# Side-chain replacements in an antibody Fv against the glucitol operon activator protein

Target, the glucitol operon activator protein of Escherichia coli: MVSALITVAVIAWCAQLALGGWQISRFNRAFDTLCQQGRVGVGRSSGRFKPRVVVAIALDDQQRIVDTLFMKGLTVFARPQKIPAITGMHAGDLQPDVIFPHDPLSQNALSLALKLKRG

Starting Fv, with heavy (H:) and light (L:) chains each numbered sequentially: VH: QVQLVESGGGVVRPGRSLRLSCAASGFTIRLFSMNWVRQAPGKGLEWVAYIKAGTNQKYYRDSVKGRFTISRDDSKNTLYLQMNSLRTEDTAVYYCARAMIQISPSGSLSEVMDVWGLGTTVTVSS VL: DIVMTQSPLSLSVTPGEPASISCRSSQSLVDDYGNNRLDWYLQKPGHSPQLLIYLASERFSGVPDRFSGSGSGTEYTLKISRVEAEDVGVYYCMQNLQFPFTFGQGTKLEIK

Structure prediction before any mutation:
Amino acid sequence: MVSALITVAVIAWCAQLALGGWQISRFNRAFDTLCQQGRVGVGRSSGRFKPRVVVAIALDDQQRIVDTLFMKGLTVFARPQKIPAITGMHAGDLQPDVIFPHDPLSQNALSLALKLKRG
Amino acid sequence: QVQLVESGGGVVRPGRSLRLSCAASGFTIRLFSMNWVRQAPGKGLEWVAYIKAGTNQKYYRDSVKGRFTISRDDSKNTLYLQMNSLRTEDTAVYYCARAMIQISPSGSLSEVMDVWGLGTTVTVSS
Amino acid sequence: DIVMTQSPLSLSVTPGEPASISCRSSQSLVDDYGNNRLDWYLQKPGHSPQLLIYLASERFSGVPDRFSGSGSGTEYTLKISRVEAEDVGVYYCMQNLQFPFTFGQGTKLEIK
């Protein structure tokens, strides 16, 4: 009985590690594609009992958004997505509180992404 | 407060043109994708046109392609629908609607029509 | 074009009783990220439409919790747990998976 419980725990732990590794791999592939398109700013935010949010934006030489990456989730099953609604906009026009009016973590992540691309 | 107000509707004969205006207040129209949706008398809703924020890429339903043009003037904070070669089947109430990003609790993104105007009536009759 | 078919087209409900409206699409509304690209709108008599549900199941801000959405793929349902007098109007499903965006025919909800 004890060995069966240990075996189940090891299997669950290995599955969690594999799913986490798969999620990281999917993100890294999407991010590498993003970096090939221009300068990239990245912002992360999290809060107590809140899902993690990652926002990445790729900018051209005229500070226009050419591609995006968005990931928000509580688990390893969260998948990277694009934000097509902001593609083509000038980075100087983005107002995080207007873009994501009801999601402070996404606002903060976008704000950080905009700051990092400047510097 | 966020508000959309359409104008420019009227009664016209087939083959004529109208330009509808949609004045936005409480938000900057340049930052949002925008839609036109129409409703023929006693009928359901029908999507007509879309203009994307940033790129100004435009999309139309097939029955209006080549006749209608969606555009906006950011300095006037106003969306337009230029309607040429009007037909009797274009008779409807025309609404403009703002597209806004929504994020679900699971982190999924969607663009929804969160704010609608009051509508303006276009009647095309001989 | 994706054809959206609603049933029933008309519904008469005693106040306080549940109501259910179906919407079927001619092809799957699941996007590349696994999301169901279906929204529900309500048009009250004499008013412009208002959003109720997005992504098949998510309530928009300010929408009472008696409204719920479910379904996936090609079959979707809007449920009202206890119909109130203010719920009268025409309900539309709409797909936003691909252009042209398309609405169902509408379901008229009336109070008995």

All structures and outcomes here are computed predictions, and none has been checked by experiment.

## Variant 1: H:R30N, H:G54H, H:I101F, L:D32Y

In the starting Fv, our first template, H:Arg30 forms a salt bridge with target Asp93, and H:Ile101 rests against target Ala85 and Phe100. H:Gly54 and L:Asp32 only graze the target.

The variant scores far below the template and has no reliable binding pose. Lost charge pairing or crowding by three new rings could be responsible.

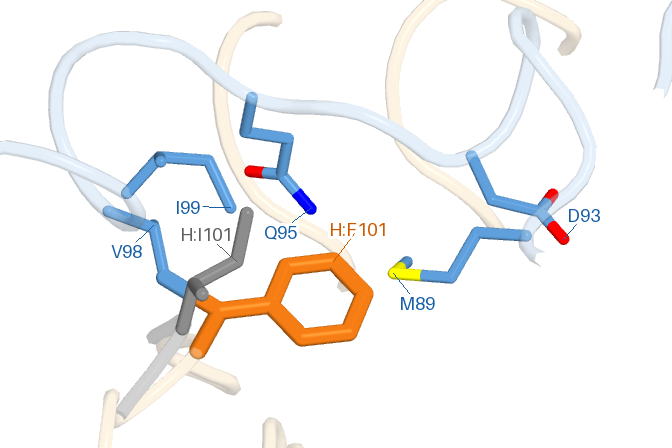
H:I101F near target Asp93, Gln95 and Val98, with the old binder overlaid on the new pose (old side chain gray, new orange, target residues blue). These views use one predicted model apiece and draw its polar contacts as dashes; some don't hold up in repeat predictions, and the text doesn't count them.

## Variant 2: H:L31W, H:A53W, H:I103R, L:D32Q

H:Leu31 touches target Met89 and Asp93, while H:Ile103 in CDR-H3 meets target Phe70, Phe100 and Asp103. H:Ala53 and L:Asp32 make marginal contact.

Predicted binding is much worse, and the Fv cannot be placed with confidence. Arginine may suit the two target phenylalanines poorly, and the tryptophans may not fit.

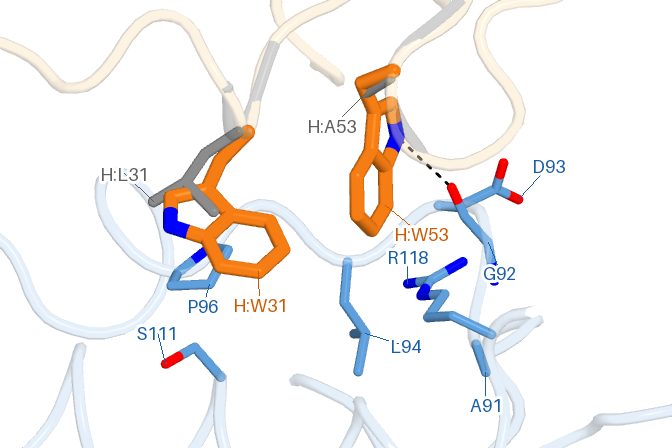
H:L31W and H:A53W near target Asp93, Leu94 and Pro96, with the old binder overlaid on the new pose.

## Variant 3: H:R30S, H:F32H, H:N56G, L:L97V

In CDR-H1, H:Arg30 pairs with target Asp93 and H:Phe32 lies against target Val98. H:Asn56 and L:Leu97 have no lasting target contact.

This variant scores below the template. H:His32 still reaches Val98, but H:Ser30 and H:Leu31 both lack contact with Asp93. Releasing that aspartate probably costs more than a new contact between H:Met100 and target His102 returns.

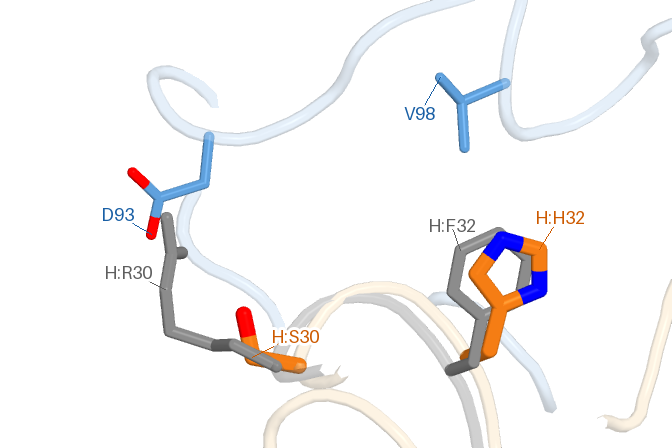
H:F32H and H:R30S with target Asp93 and Val98.

## Variant 4: H:F32H, H:K52A, H:G54A, L:L97V

In CDR-H2, H:Lys52 hydrogen-bonds to the target backbone at Pro84 and Thr87, and H:Gly54 skims target Gly88 and Met89. H:Phe32 touches target Val98, while L:Leu97 has no steady partner.

The combination is predicted to bind far worse. With no dependable pose, the contacts cannot show which replacement is at fault.

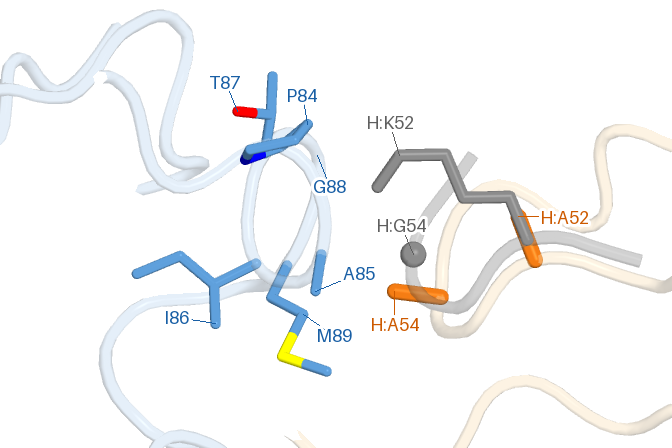
H:K52A and H:G54A beside target Pro84 through Met89.

## Variant 5: H:F32I, H:K52Q, H:G107I, H:E111M

The backbone of H:Gly107 in CDR-H3 hydrogen-bonds to target Gln81, and H:Glu111 brushes target Ala85. H:Phe32 and H:Lys52 hold target Val98 and the target backbone, respectively.

The result scores far below the template, with an uncertain pose. One possibility is that branched isoleucine distorts a loop shape that glycine allows.

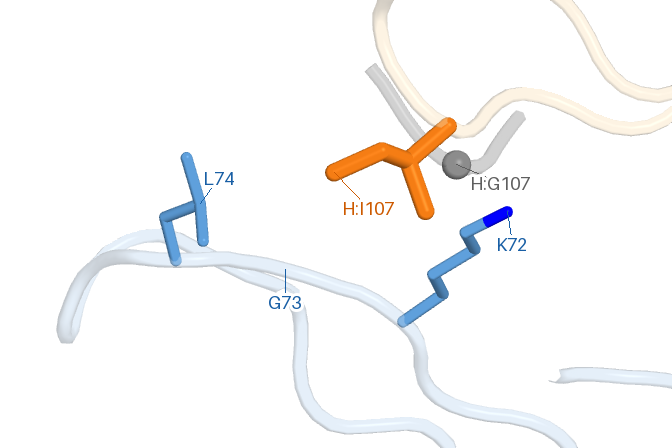
H:G107I with target Lys72, Gly73 and Leu74.

## Variant 6: H:I101V, H:I103Y, H:S106Q, L:Y33D

H:Ile101 and H:Ile103 share target Phe100. H:Ser106 grazes target Lys72, and L:Tyr33 leans on target Gln81.

Binding is predicted to be much worse, and no clear pose emerges. Resizing both isoleucines may spoil the nonpolar fit, while aspartate cannot supply the broad face of L:Tyr33.

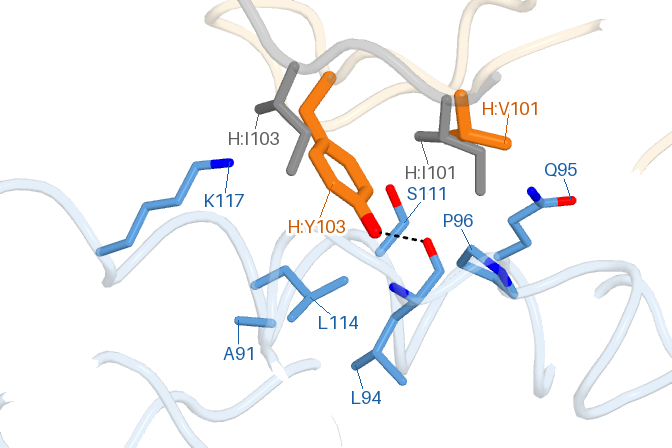
H:I103Y and H:I101V near target Leu94, Pro96 and Leu114, with the old binder overlaid on the new pose.

## Variant 7: H:G54S, H:I103R, H:L109N, H:E111W

H:Ile103 and H:Leu109 both cover target Phe70. The leucine also touches target Ile83 and bonds through its backbone to target Gln81. H:Gly54 and H:Glu111 are peripheral.

This set scores far below the template and yields no trustworthy pose. Placing polar side chains against a hydrophobic patch is a likely cause, since burial strips them of water.

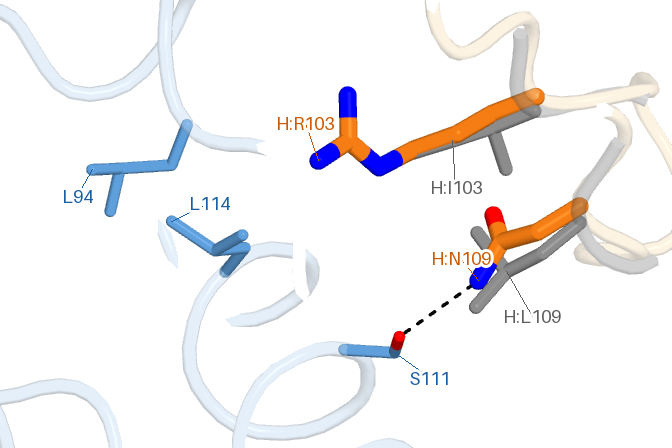
H:I103R and H:L109N near target Leu94, Ser111 and Leu114, with the old binder overlaid on the new pose.

## Variant 8: H:I29F, H:S33A, L:D32E, L:Q98E

L:Asp32 lightly touches target Arg79. H:Ile29, H:Ser33 and L:Gln98 make no consistent target contact.

The variant scores above the template and takes its place, carrying all four replacements forward. None of the new residues holds the target steadily, but H:Thr28 gains target Val98 and H:Lys52 gains target Ala85. H:Arg30 trades its salt bridge for a bond to the backbone of target Asp93, which H:Leu31 leaves. The benefit seems indirect, perhaps arising from repacking of CDR-H1.

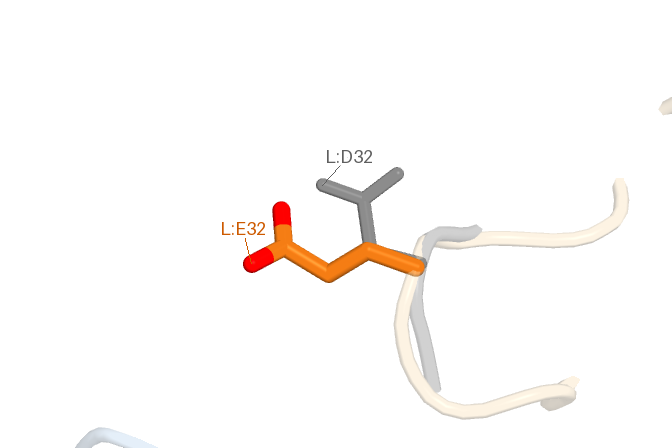
L:D32E, with no target residue near enough to draw.

## Variant 9: H:M100I, H:G107M

H:Met100 lies against target Pro101 and His102, and H:Gly107 makes its backbone bond to target Gln81.

The pair is predicted to bind far worse, leaving the pose unresolved. A bulky side chain at H:107 is again suspect, although branching at H:100 could also strain the loop.

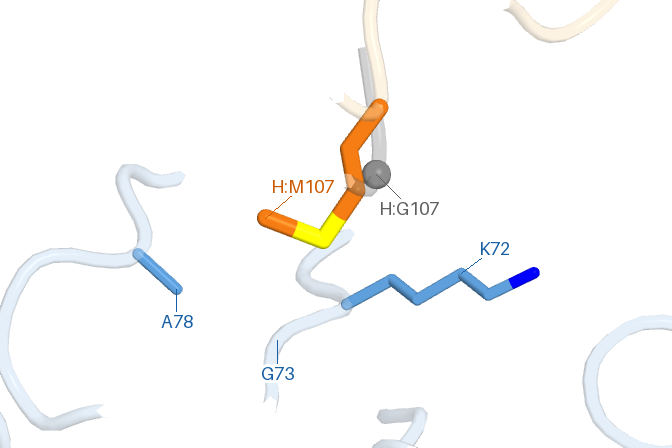
H:G107M with target Lys72, Gly73 and Ala78.

## Variant 10: H:T28P, H:Q102E

H:Thr28 touches target Val98, whereas H:Gln102 has no stable partner.

The variant scores about level with the template, which stays. H:Pro28 keeps Val98, and H:Glu102 hydrogen-bonds to target His102, which L:Phe60 now touches too. The H:Arg30 salt bridge returns in place of the backbone bond, but L:Asn35 loses a hydrogen bond to target Gln81. Gains and losses may cancel.

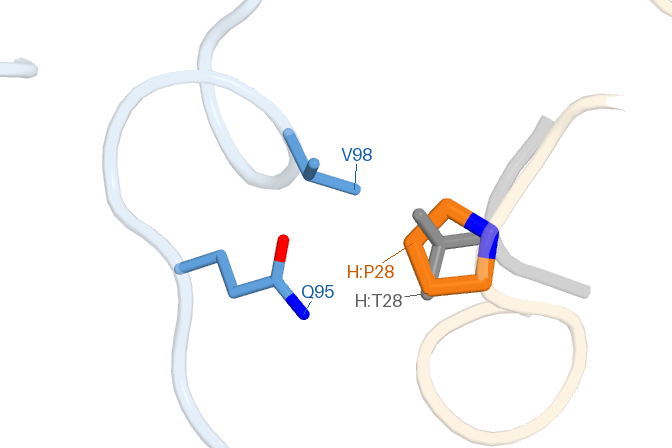
H:T28P with target Gln95 and Val98.

## Variant 11: H:A53I, H:T55N, H:I103V, H:G107Y

H:Ala53 grazes target Met89 and H:Thr55 meets target Gly88. H:Ile103 sits on the target's phenylalanine pair, and H:Gly107 bonds to target Gln81.

This variant scores far below the template. H:Ile53 adds target Ala85 and Ile86, and H:Tyr107 reaches target Pro51 and Lys72. However, H:Val103 misses target Phe70, H:Thr28 leaves target Val98, and H:Met100 leaves target Pro101 and His102. The larger residues may gain local contacts by shifting the Fv off others.

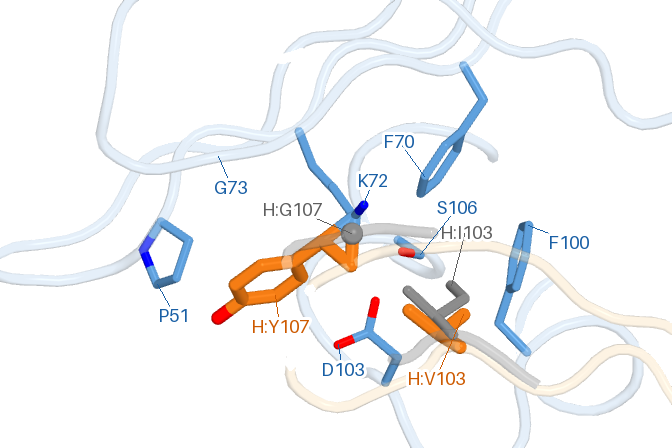
H:I103V and H:G107Y with target Pro51, Phe70, Lys72 and Phe100.

## Variant 12: H:T28P, H:F32H, H:I103V, H:S108G

H:Thr28 and H:Phe32 both touch target Val98. H:Ile103 contacts target Phe70, Phe100 and Asp103, and H:Ser108 skims target Gln81.

Predicted binding is better, so this becomes the template. H:Pro28 and H:His32 retain Val98, and H:Val103 keeps the isoleucine's partners while adding target Lys72. H:Leu31 regains target Asp93 and the L:Glu32 backbone bonds to target Arg79, though H:Leu109 and L:Tyr33 lose hydrogen bonds. Smaller valine and flexible glycine may let CDR-H3 settle more comfortably, but no single replacement can be credited.

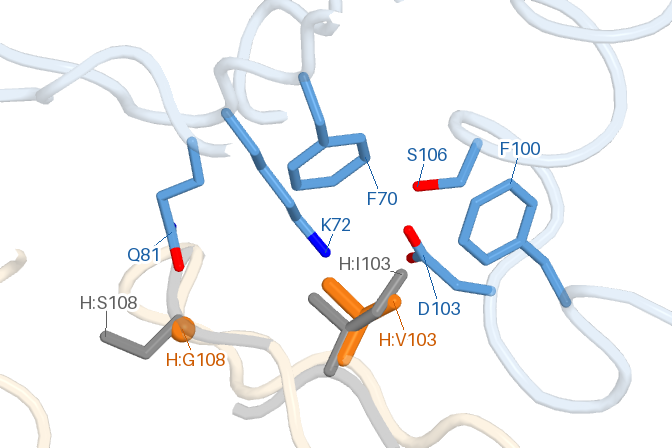
H:I103V and H:S108G with target Phe70, Lys72, Gln81 and Phe100.

## Variant 13: H:K52A, H:M100G, H:V103I, H:P105S

H:Lys52 bonds to the target backbone at Pro84, Ala85 and Thr87, and H:Met100 touches target Pro101. H:Val103 covers the aromatic patch and target Lys72, which H:Pro105 brushes.

Predicted binding is essentially unchanged, and the template is kept. Of the new residues, only H:Ile103 holds the target. Elsewhere, H:Thr55 gains target Thr87, H:Glu111 gains target Ala85, and H:Leu109 recovers its bond to target Gln81. These may compensate, suggesting that neither the lysine nor the methionine is indispensable.

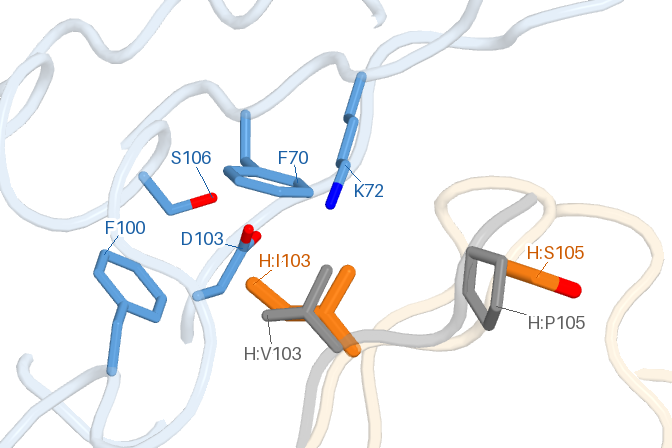
H:V103I and H:P105S with target Phe70, Lys72, Phe100 and Asp103.

## Variant 14: H:M100S, H:Q102E

H:Met100 rests on target Pro101, and H:Gln102 just reaches target His102.

The pair scores above the template, and both replacements are kept. H:Ser100 has no steady contact, but H:Glu102 lies against His102 and hydrogen-bonds to it. L:Ser61 also meets that histidine, and H:Arg30 regains its salt bridge with target Asp93. A carboxylate is a good acceptor for histidine, yet H:Q102E brings no net gain in variant 10, so any benefit may depend on the smaller H:100 or the newer template.

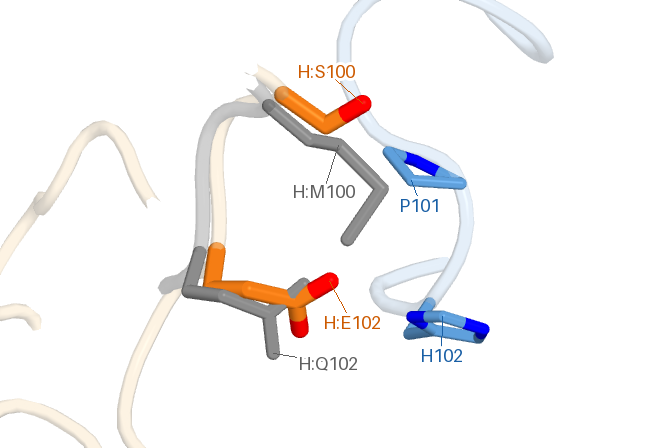
H:Q102E and H:M100S with target Pro101 and His102.

## The final design

Variant 14 is the best overall and is predicted to bind far better than the starting Fv, with a confidently modelled interface. It carries H:T28P, H:I29F, H:F32H, H:S33A, H:M100S, H:Q102E, H:I103V, H:S108G, L:D32E and L:Q98E.

Final sequence: VH: QVQLVESGGGVVRPGRSLRLSCAASGFPFRLHAMNWVRQAPGKGLEWVAYIKAGTNQKYYRDSVKGRFTISRDDSKNTLYLQMNSLRTEDTAVYYCARASIEVSPSGGLSEVMDVWGLGTTVTVSS VL: DIVMTQSPLSLSVTPGEPASISCRSSQSLVDEYGNNRLDWYLQKPGHSPQLLIYLASERFSGVPDRFSGSGSGTEYTLKISRVEAEDVGVYYCMQNLEFPFTFGQGTKLEIK

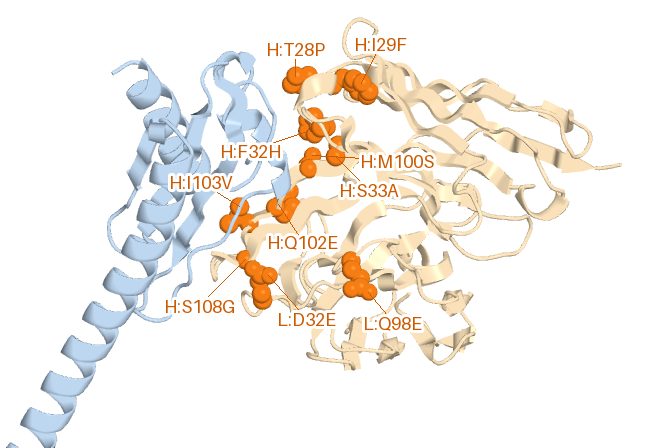
The final complex, with the target pale blue, the binder pale orange and side chains that differ from the start as orange spheres.

## What this target wants from a binder

The predictions favor aliphatic CDR-H3 side chains over target Phe70, Ile83, Ala85 and Phe100: isoleucine at H:101, valine or isoleucine at H:103, and leucine at H:109. Around this core, they favor H:Arg30 at target Asp93, and H:Glu102 at target His102 alongside a small H:100. H:Pro28, H:Leu31 and H:His32 cover target Val98, while the H:Gly107 backbone, L:Tyr33 and L:Asn35 hold target Gln81. H:Lys52 donates hydrogen bonds to the target backbone but appears replaceable.

The predictions disfavor bulky residues at H:53 or H:107, arginine or tyrosine at H:103, and asparagine at H:109. Every variant combines several replacements, so each of these preferences remains an inference.